Scientist: The target is RNA polymerase sigma factor sigV from Oscillospiraceae, possibly a single domain of it: MSLDFTASVRRAQAGDAGAFAELYSLVYKDLYRIALLNLNNQHDASDVVSDTVLEAYTSISKLRDEKAFKAWIIKILTVKIKNKRKEYKEINNFREDVDDLSDAEEAAVSKEIDFGSIEVMEGFKQLSEEERMVLSLSVVSGYKSEEIARMFGTNANTVRSKVARAKARLKQLLT

The starting minibinder is: MTDREIARRLREIGEERGGLTPREILERLKRYTIAFARENGESEEMIEQIEDIFDLLIEKVDRAE

Co-folded model of the target and the binder:
Amino acid sequence: MSLDFTASVRRAQAGDAGAFAELYSLVYKDLYRIALLNLNNQHDASDVVSDTVLEAYTSISKLRDEKAFKAWIIKILTVKIKNKRKEYKEINNFREDVDDLSDAEEAAVSKEIDFGSIEVMEGFKQLSEEERMVLSLSVVSGYKSEEIARMFGTNANTVRSKVARAKARLKQLLT
Amino acid sequence: MTDREIARRLREIGEERGGLTPREILERLKRYTIAFARENGESEEMIEQIEDIFDLLIEKVDRAE
Repeated sequence: MSLDFTASVRRAQAGDAGAFAELYSLVYKDLYRIALLNLNNQHDASDVVSDTVLEAYTSISKLRDEKAFKAWIIKILTVKIKNKRKEYKEINNFREDVDDLSDAEEAAVSKEIDFGSIEVMEGFKQLSEEERMVLSLSVVSGYKSEEIARMFGTNANTVRSKVARAKARLKQLLT
Repeated sequence: MTDREIARRLREIGEERGGLTPREILERLKRYTIAFARENGESEEMIEQIEDIFDLLIEKVDRAE
């Protein structure tokens, strides 16, 4: 039995909760991994993923290109991540980093994300917000720089340079 | 998005789907998603993460009522 991604999107657009759950089951790892790498806080990562799920479920009837489901839901996630960061600034009155995961939480997350070490997660925390975003999309979801550029409405060469710079910086931090 | 806005959106969908409450919708989504994840052989750690995500949504809906 083959899964027709387009057919599942059409059923979900018609309100089939099972079809939506099937679609979500194909992407939830990517959503959580991207959120965690960008926010470095397990509770906040779960919070933005939950908001993403709700937005996607209530808005999937508006998705015009059924083939674009994954890019579409990831785009929603990136907006929720930005909004979460804005909330931190407003709540804390000062720009502060979000509280870091404990060592035990970092070990568990590293196994889930399959980055291979706590050192990689620690290096990710030293990247800028933009570097974390483009790198997480590249390494977690396998998006090419052209796809990331289309997602954000920007130049592919610019994204390519940012991904390469973020990778080089991460590699430097690991040596 | 506020907890009340979340509940309102789900209530509108539930009215179109036979009068389901927001909580009932989320419980269905939770059950279906976990079933697919188990069928795919996902770890218990991943199942717990999925549960946490839906439990956060359910808490938001319960708080709005």

Colleague: All the structures and effects we discuss are computer predictions, so real binding may differ.

Scientist: The first variant is F54L, in the binder's third helix, where the phenylalanine packs against target Y24 and V53. What happens?

Colleague: It is predicted to bind far more weakly. No reliable bound arrangement emerges, so there are no new contacts to describe. Leucine is still hydrophobic, but it probably cannot fill the space between those target residues as the broad aromatic ring does.

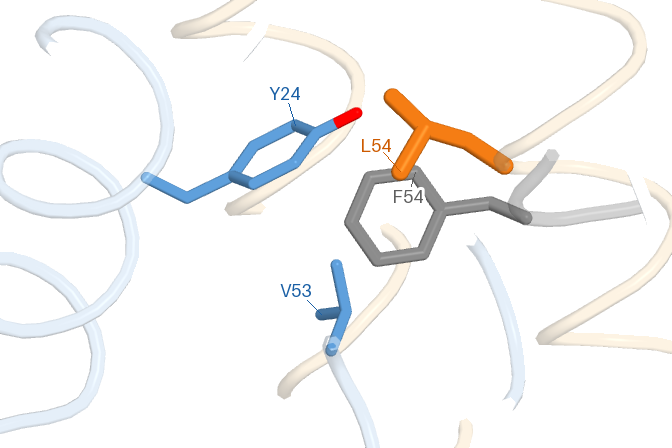
Binder replacement F54L beside target Y24 and V53, with the old side chain gray, the new one orange and target residues blue. The close-ups each come from a single predicted structure, whose polar contacts are dashed; the discussion ignores those that don't recur across predictions.

Scientist: What about T33W? That threonine, in the binder's second helix, also rests on target Y24.

Colleague: This is expected to reduce affinity sharply, and the model cannot place the binder with confidence. A plausible reading is that threonine occupies a tight spot with no room for tryptophan's double ring.

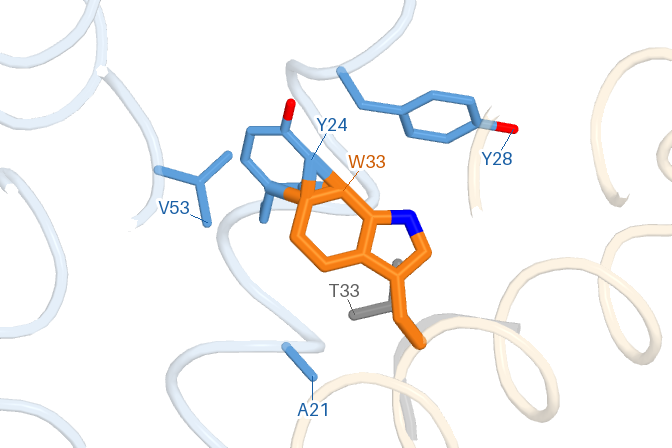
T33W with target A21, Y24, Y28 and V53.

Scientist: At the binder's N-terminus, M1 lies against target L54. How does M1H fare?

Colleague: The replacement is predicted to be neutral, so the starting design remains the baseline. Histidine only grazes target E55 and K80. Chain ends are often mobile, which may be why the methionine's contact seems to count for little.

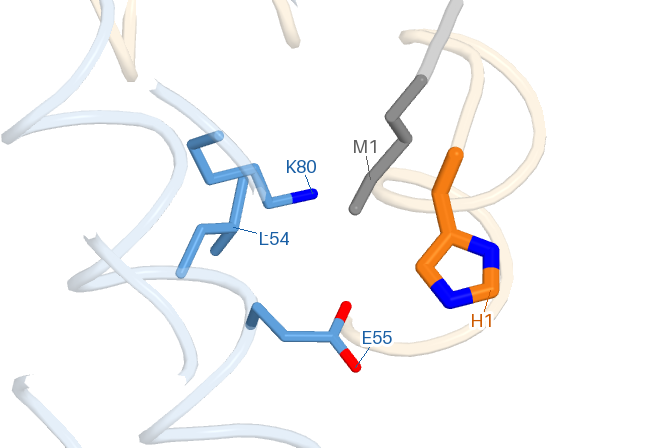
M1H with target L54, E55 and K80.

Scientist: Back in the third helix, binder I50 packs on target Y28. What does I50Y do?

Colleague: That variant is predicted to bind worse. The tyrosine reaches target Y24 as well as Y28, but binder F54 loses its contact with target V53. The larger ring may disturb the neighboring packing, so touching more of the target need not mean fitting it better.

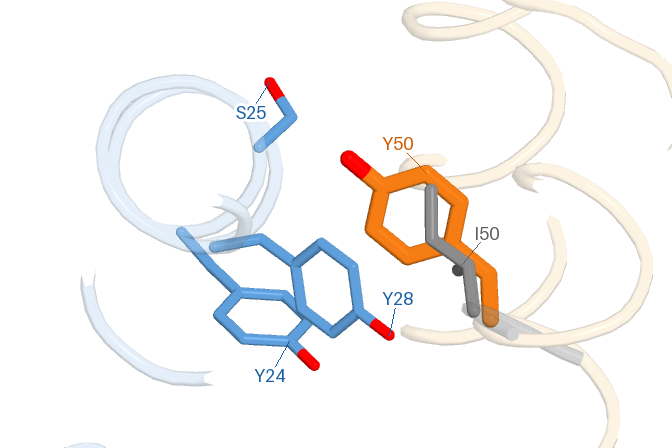
I50Y with target Y24, S25 and Y28.

Scientist: One helical turn earlier, binder M46 lies against target Y28 and K29. And if we make M46Y?

Colleague: The prediction is that it is deleterious. Tyrosine touches the same target residues, while binder F54 again comes away from target V53. A rigid ring apparently adds bulk here without offering the lysine a complementary charge.

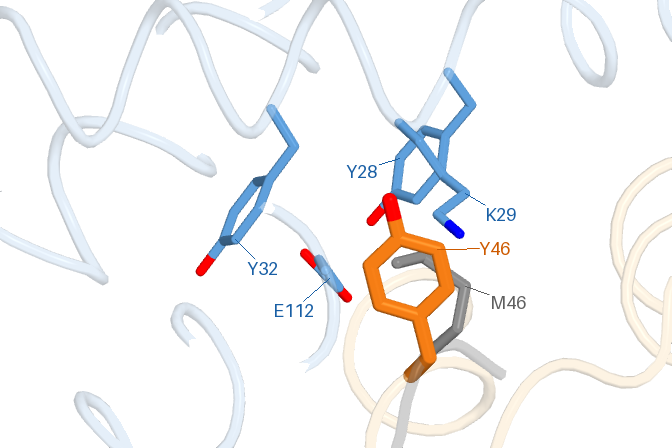
M46Y with target Y28, K29, Y32 and E112.

Scientist: Take the same methionine, against target Y28 and K29, and make it M46E.

Colleague: This one is predicted to bind much more tightly, and it becomes the baseline. Glutamate gives up the Y28 contact but keeps packing on target K29 and forms a salt bridge with it. Binder T33 also picks up target S25. Charge pairing is the likely reason: glutamate can lie along the lysine and also balance its positive tip, which neither methionine nor tyrosine can do.

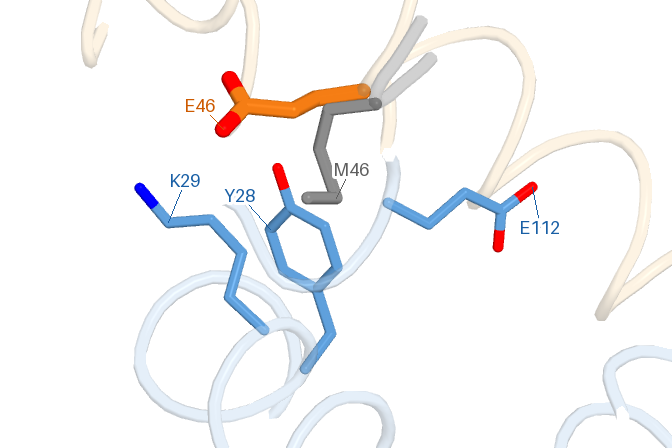
M46E with target Y28, K29 and E112.

Scientist: With E46 in place, consider L57K. This leucine in the binder's third helix contacts target S50, V53 and L54.

Colleague: A large drop in affinity is expected. The lysine makes a salt bridge with target D51 and still touches S50 and L54, but no longer V53. Among other shifts, binder F54 also loses target V53, and binder L10 loses target L54. The new ion pair probably cannot repay the cost of putting a charge into a hydrophobic patch.

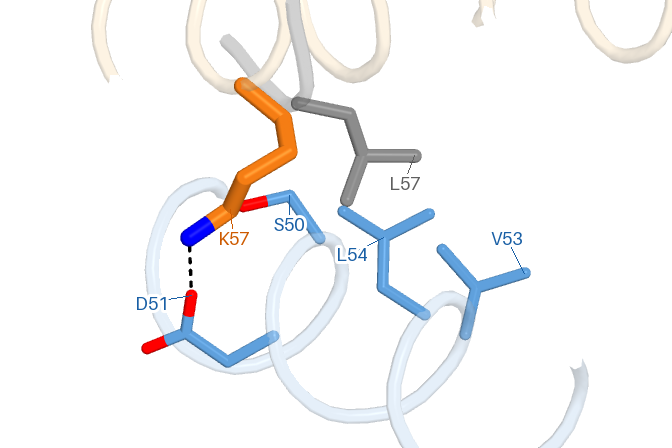
L57K with target S50, D51, V53 and L54.

Scientist: Binder R17, in the loop after the first helix, sits against target G15. What comes of R17Q?

Colleague: It is predicted to bind about as well as the baseline, and it is not kept. Glutamine hydrogen-bonds to the backbone of target G15, while packing elsewhere is gained in some places and lost in others. A neutral polar side chain seems to serve as well as arginine at this loop.

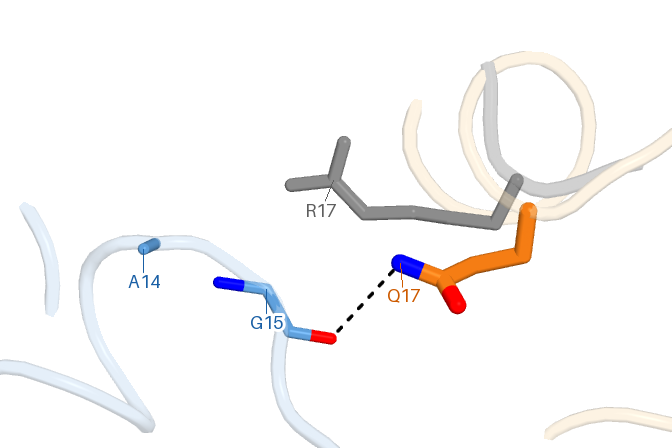
R17Q with target A14 and G15.

Scientist: The binder's own Y32, in its second helix, covers target A17 and G18. What is the effect of Y32F?

Colleague: Removing the hydroxyl is predicted to be deleterious. Phenylalanine keeps those contacts and adds target A21, so the contacts do not explain the result. Perhaps the hydroxyl suits a partly water-exposed position, but that is a guess.

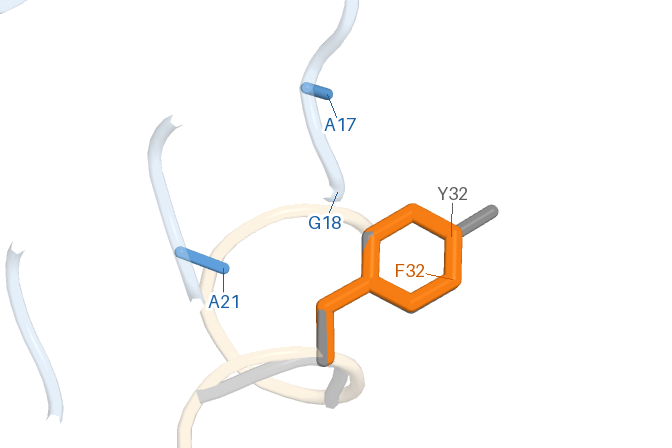
Y32F with target A17, G18 and A21.

Scientist: D3, early in the binder's first helix, has no consistent contact with the target. How about D3Y?

Colleague: It is expected to enhance affinity, and the baseline now carries D3Y+M46E. Tyrosine hydrogen-bonds to target D51 and packs against D51 and L54. Other contacts rearrange too, with binder L26 meeting target L54 as binder L10 leaves it. The gain plausibly comes from giving D51 a hydrogen-bond donor in place of a nearby negative charge.

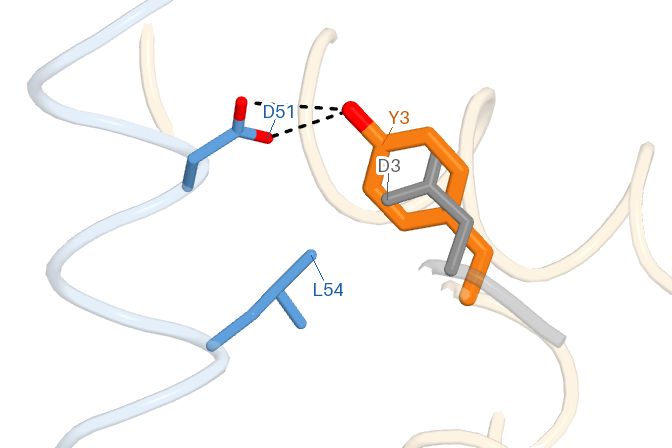
D3Y with target D51 and L54.

Scientist: A turn along that helix, binder I6 rests on target L54. What does the model make of I6Y?

Colleague: It is predicted to bind far worse. The tyrosine finds no stable partner on the target, and binder M1, I13 and L26 lose contacts as well. That spread suggests the ring cannot fit where isoleucine does and unsettles how the binder sits.

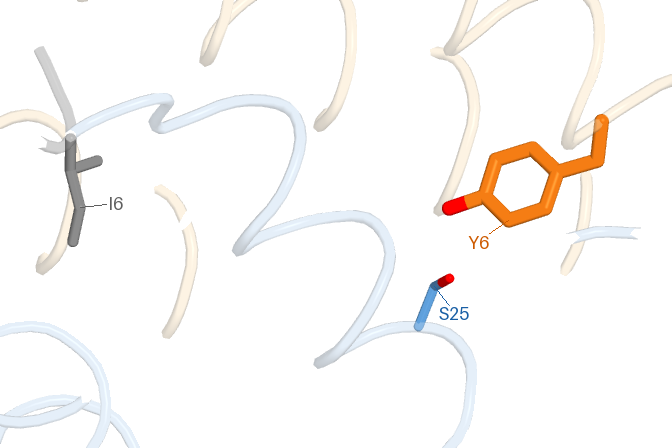
I6Y, with the previous binder laid onto the new pose and target S25 drawn.

Scientist: Binder Y3 now hydrogen-bonds to target D51 and packs on D51 and L54. What happens with Y3W?

Colleague: Tryptophan is expected to reduce affinity relative to the baseline. It packs on the same target residues, but the hydrogen bond disappears and some contacts shift elsewhere. Its ring NH is presumably badly placed to reach D51, and the larger surface does not compensate.

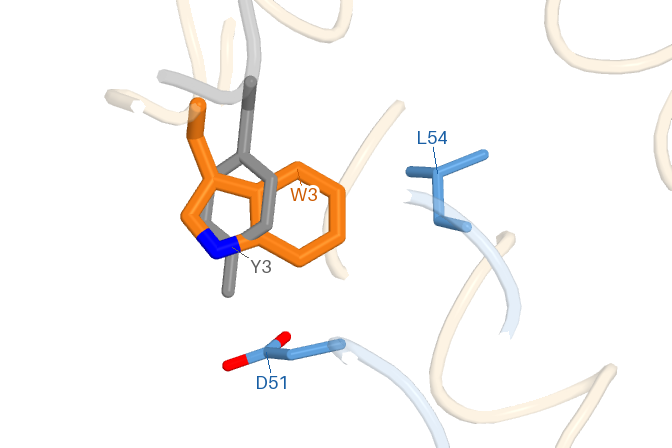
Y3W with target D51 and L54.

Scientist: In the loop between the binder's second and third helices, E42 forms a salt bridge with target K29. What about E42D?

Colleague: The shorter acid is predicted to be neutral, so the baseline keeps glutamate. Aspartate preserves the salt bridge and hydrogen-bonds to target Y28, which binder A37 now touches too. The loop seems able to present either acid to the lysine.

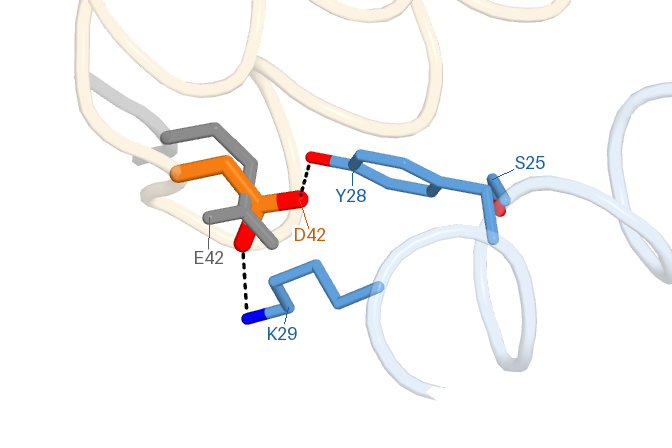
E42D with target S25, Y28 and K29.

Scientist: And E42M, replacing that same partner of target K29?

Colleague: Here the variant is predicted to bind much more weakly. Methionine packs on target Y28 and K29 but cannot form the salt bridge, and new contacts from binder Q49 and I53 to Y28 do not rescue it. Taken with aspartate, this suggests that negative charge matters more than length at this position.

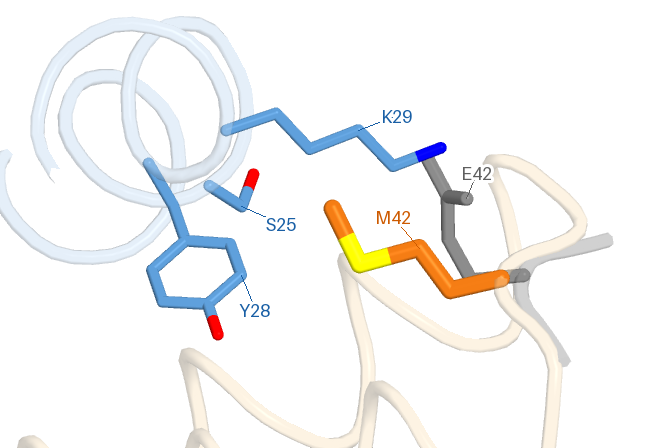
E42M with target S25, Y28 and K29.

Scientist: Return to binder Y3, with its hydrogen bond to target D51 and its packing on D51 and L54. How does Y3H compare?

Colleague: Affinity is expected to stay about the same, and tyrosine remains in the baseline. Histidine keeps the hydrogen bond to D51 without the packing. Since tryptophan keeps the packing without the bond and fares worse, the hydrogen bond looks like the main contribution here.

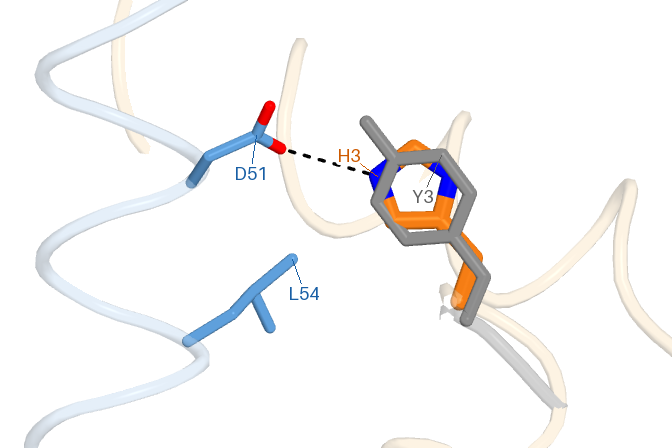
Y3H with target D51 and L54.

Scientist: Binder F36, in the second helix, lies on target A21 and E22. What does F36M give?

Colleague: The model predicts a neutral effect, and the replacement is not carried forward. Methionine covers the same residues and reaches target S25. Binder E42 gains a hydrogen bond to target Y28, while binder M1 leaves target E55. This surface apparently accepts a flexible hydrophobic chain as readily as a ring.

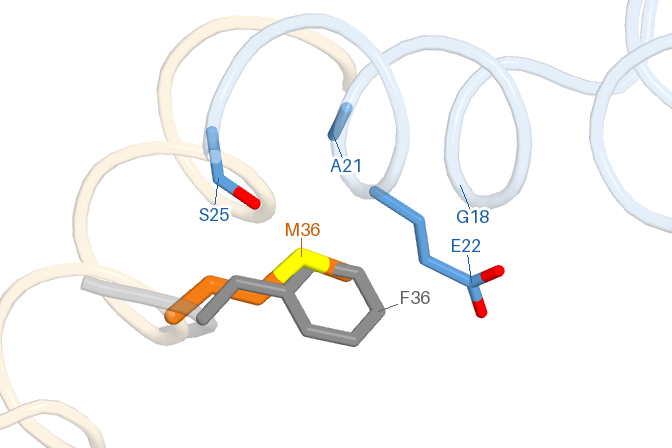
F36M with target G18, A21, E22 and S25.

Scientist: Which design comes out best overall?

Colleague: The one with D3Y+M46E, which has a confidently modelled interface and is predicted to bind far better than the starting design. Its sequence is: MTYREIARRLREIGEERGGLTPREILERLKRYTIAFARENGESEEEIEQIEDIFDLLIEKVDRAE

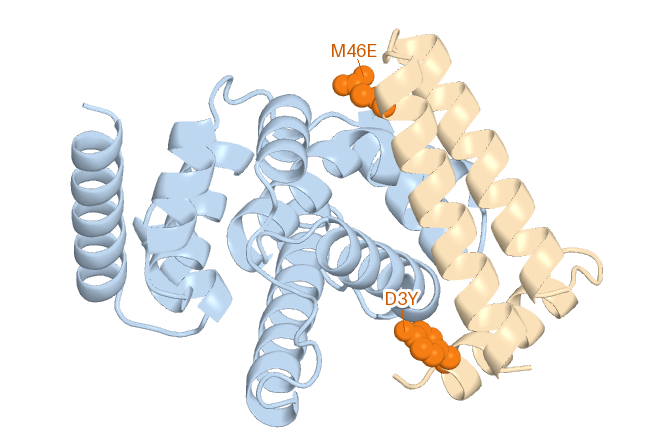
The final complex, with the target pale blue, the binder pale orange and the side chains that differ from the start as orange spheres.

Scientist: So what does this target want from a binder?

Colleague: The predictions favor a closely fitted hydrophobic center with matched polar partners around it. In the center, binder F54 supplies an aromatic ring for target Y24 and V53, and L57 a nonpolar side chain for S50, V53 and L54. Compact side chains suit binder I6 against target L54, T33 against Y24, and I50 against Y28.

Around that center, the predictions favor acids facing target K29: glutamate at binder position 46, and glutamate or aspartate at 42. Target D51 is best served by a well-placed hydrogen-bond donor at binder position 3, either tyrosine or histidine, and it also pairs with binder K60, which is never varied here. Tyrosine is preferred to phenylalanine at binder position 32, while positions 1, 17 and 36 tolerate the alternatives tried.

Scientist: And what should a designer avoid?

Colleague: The predictions argue against large rings at binder positions 6, 33, 46 and 50, tryptophan at 3, shrinking F54 to leucine, putting lysine at 57 and removing the acid at 42. They favor a new salt bridge or hydrogen bond where it leaves the central packing intact.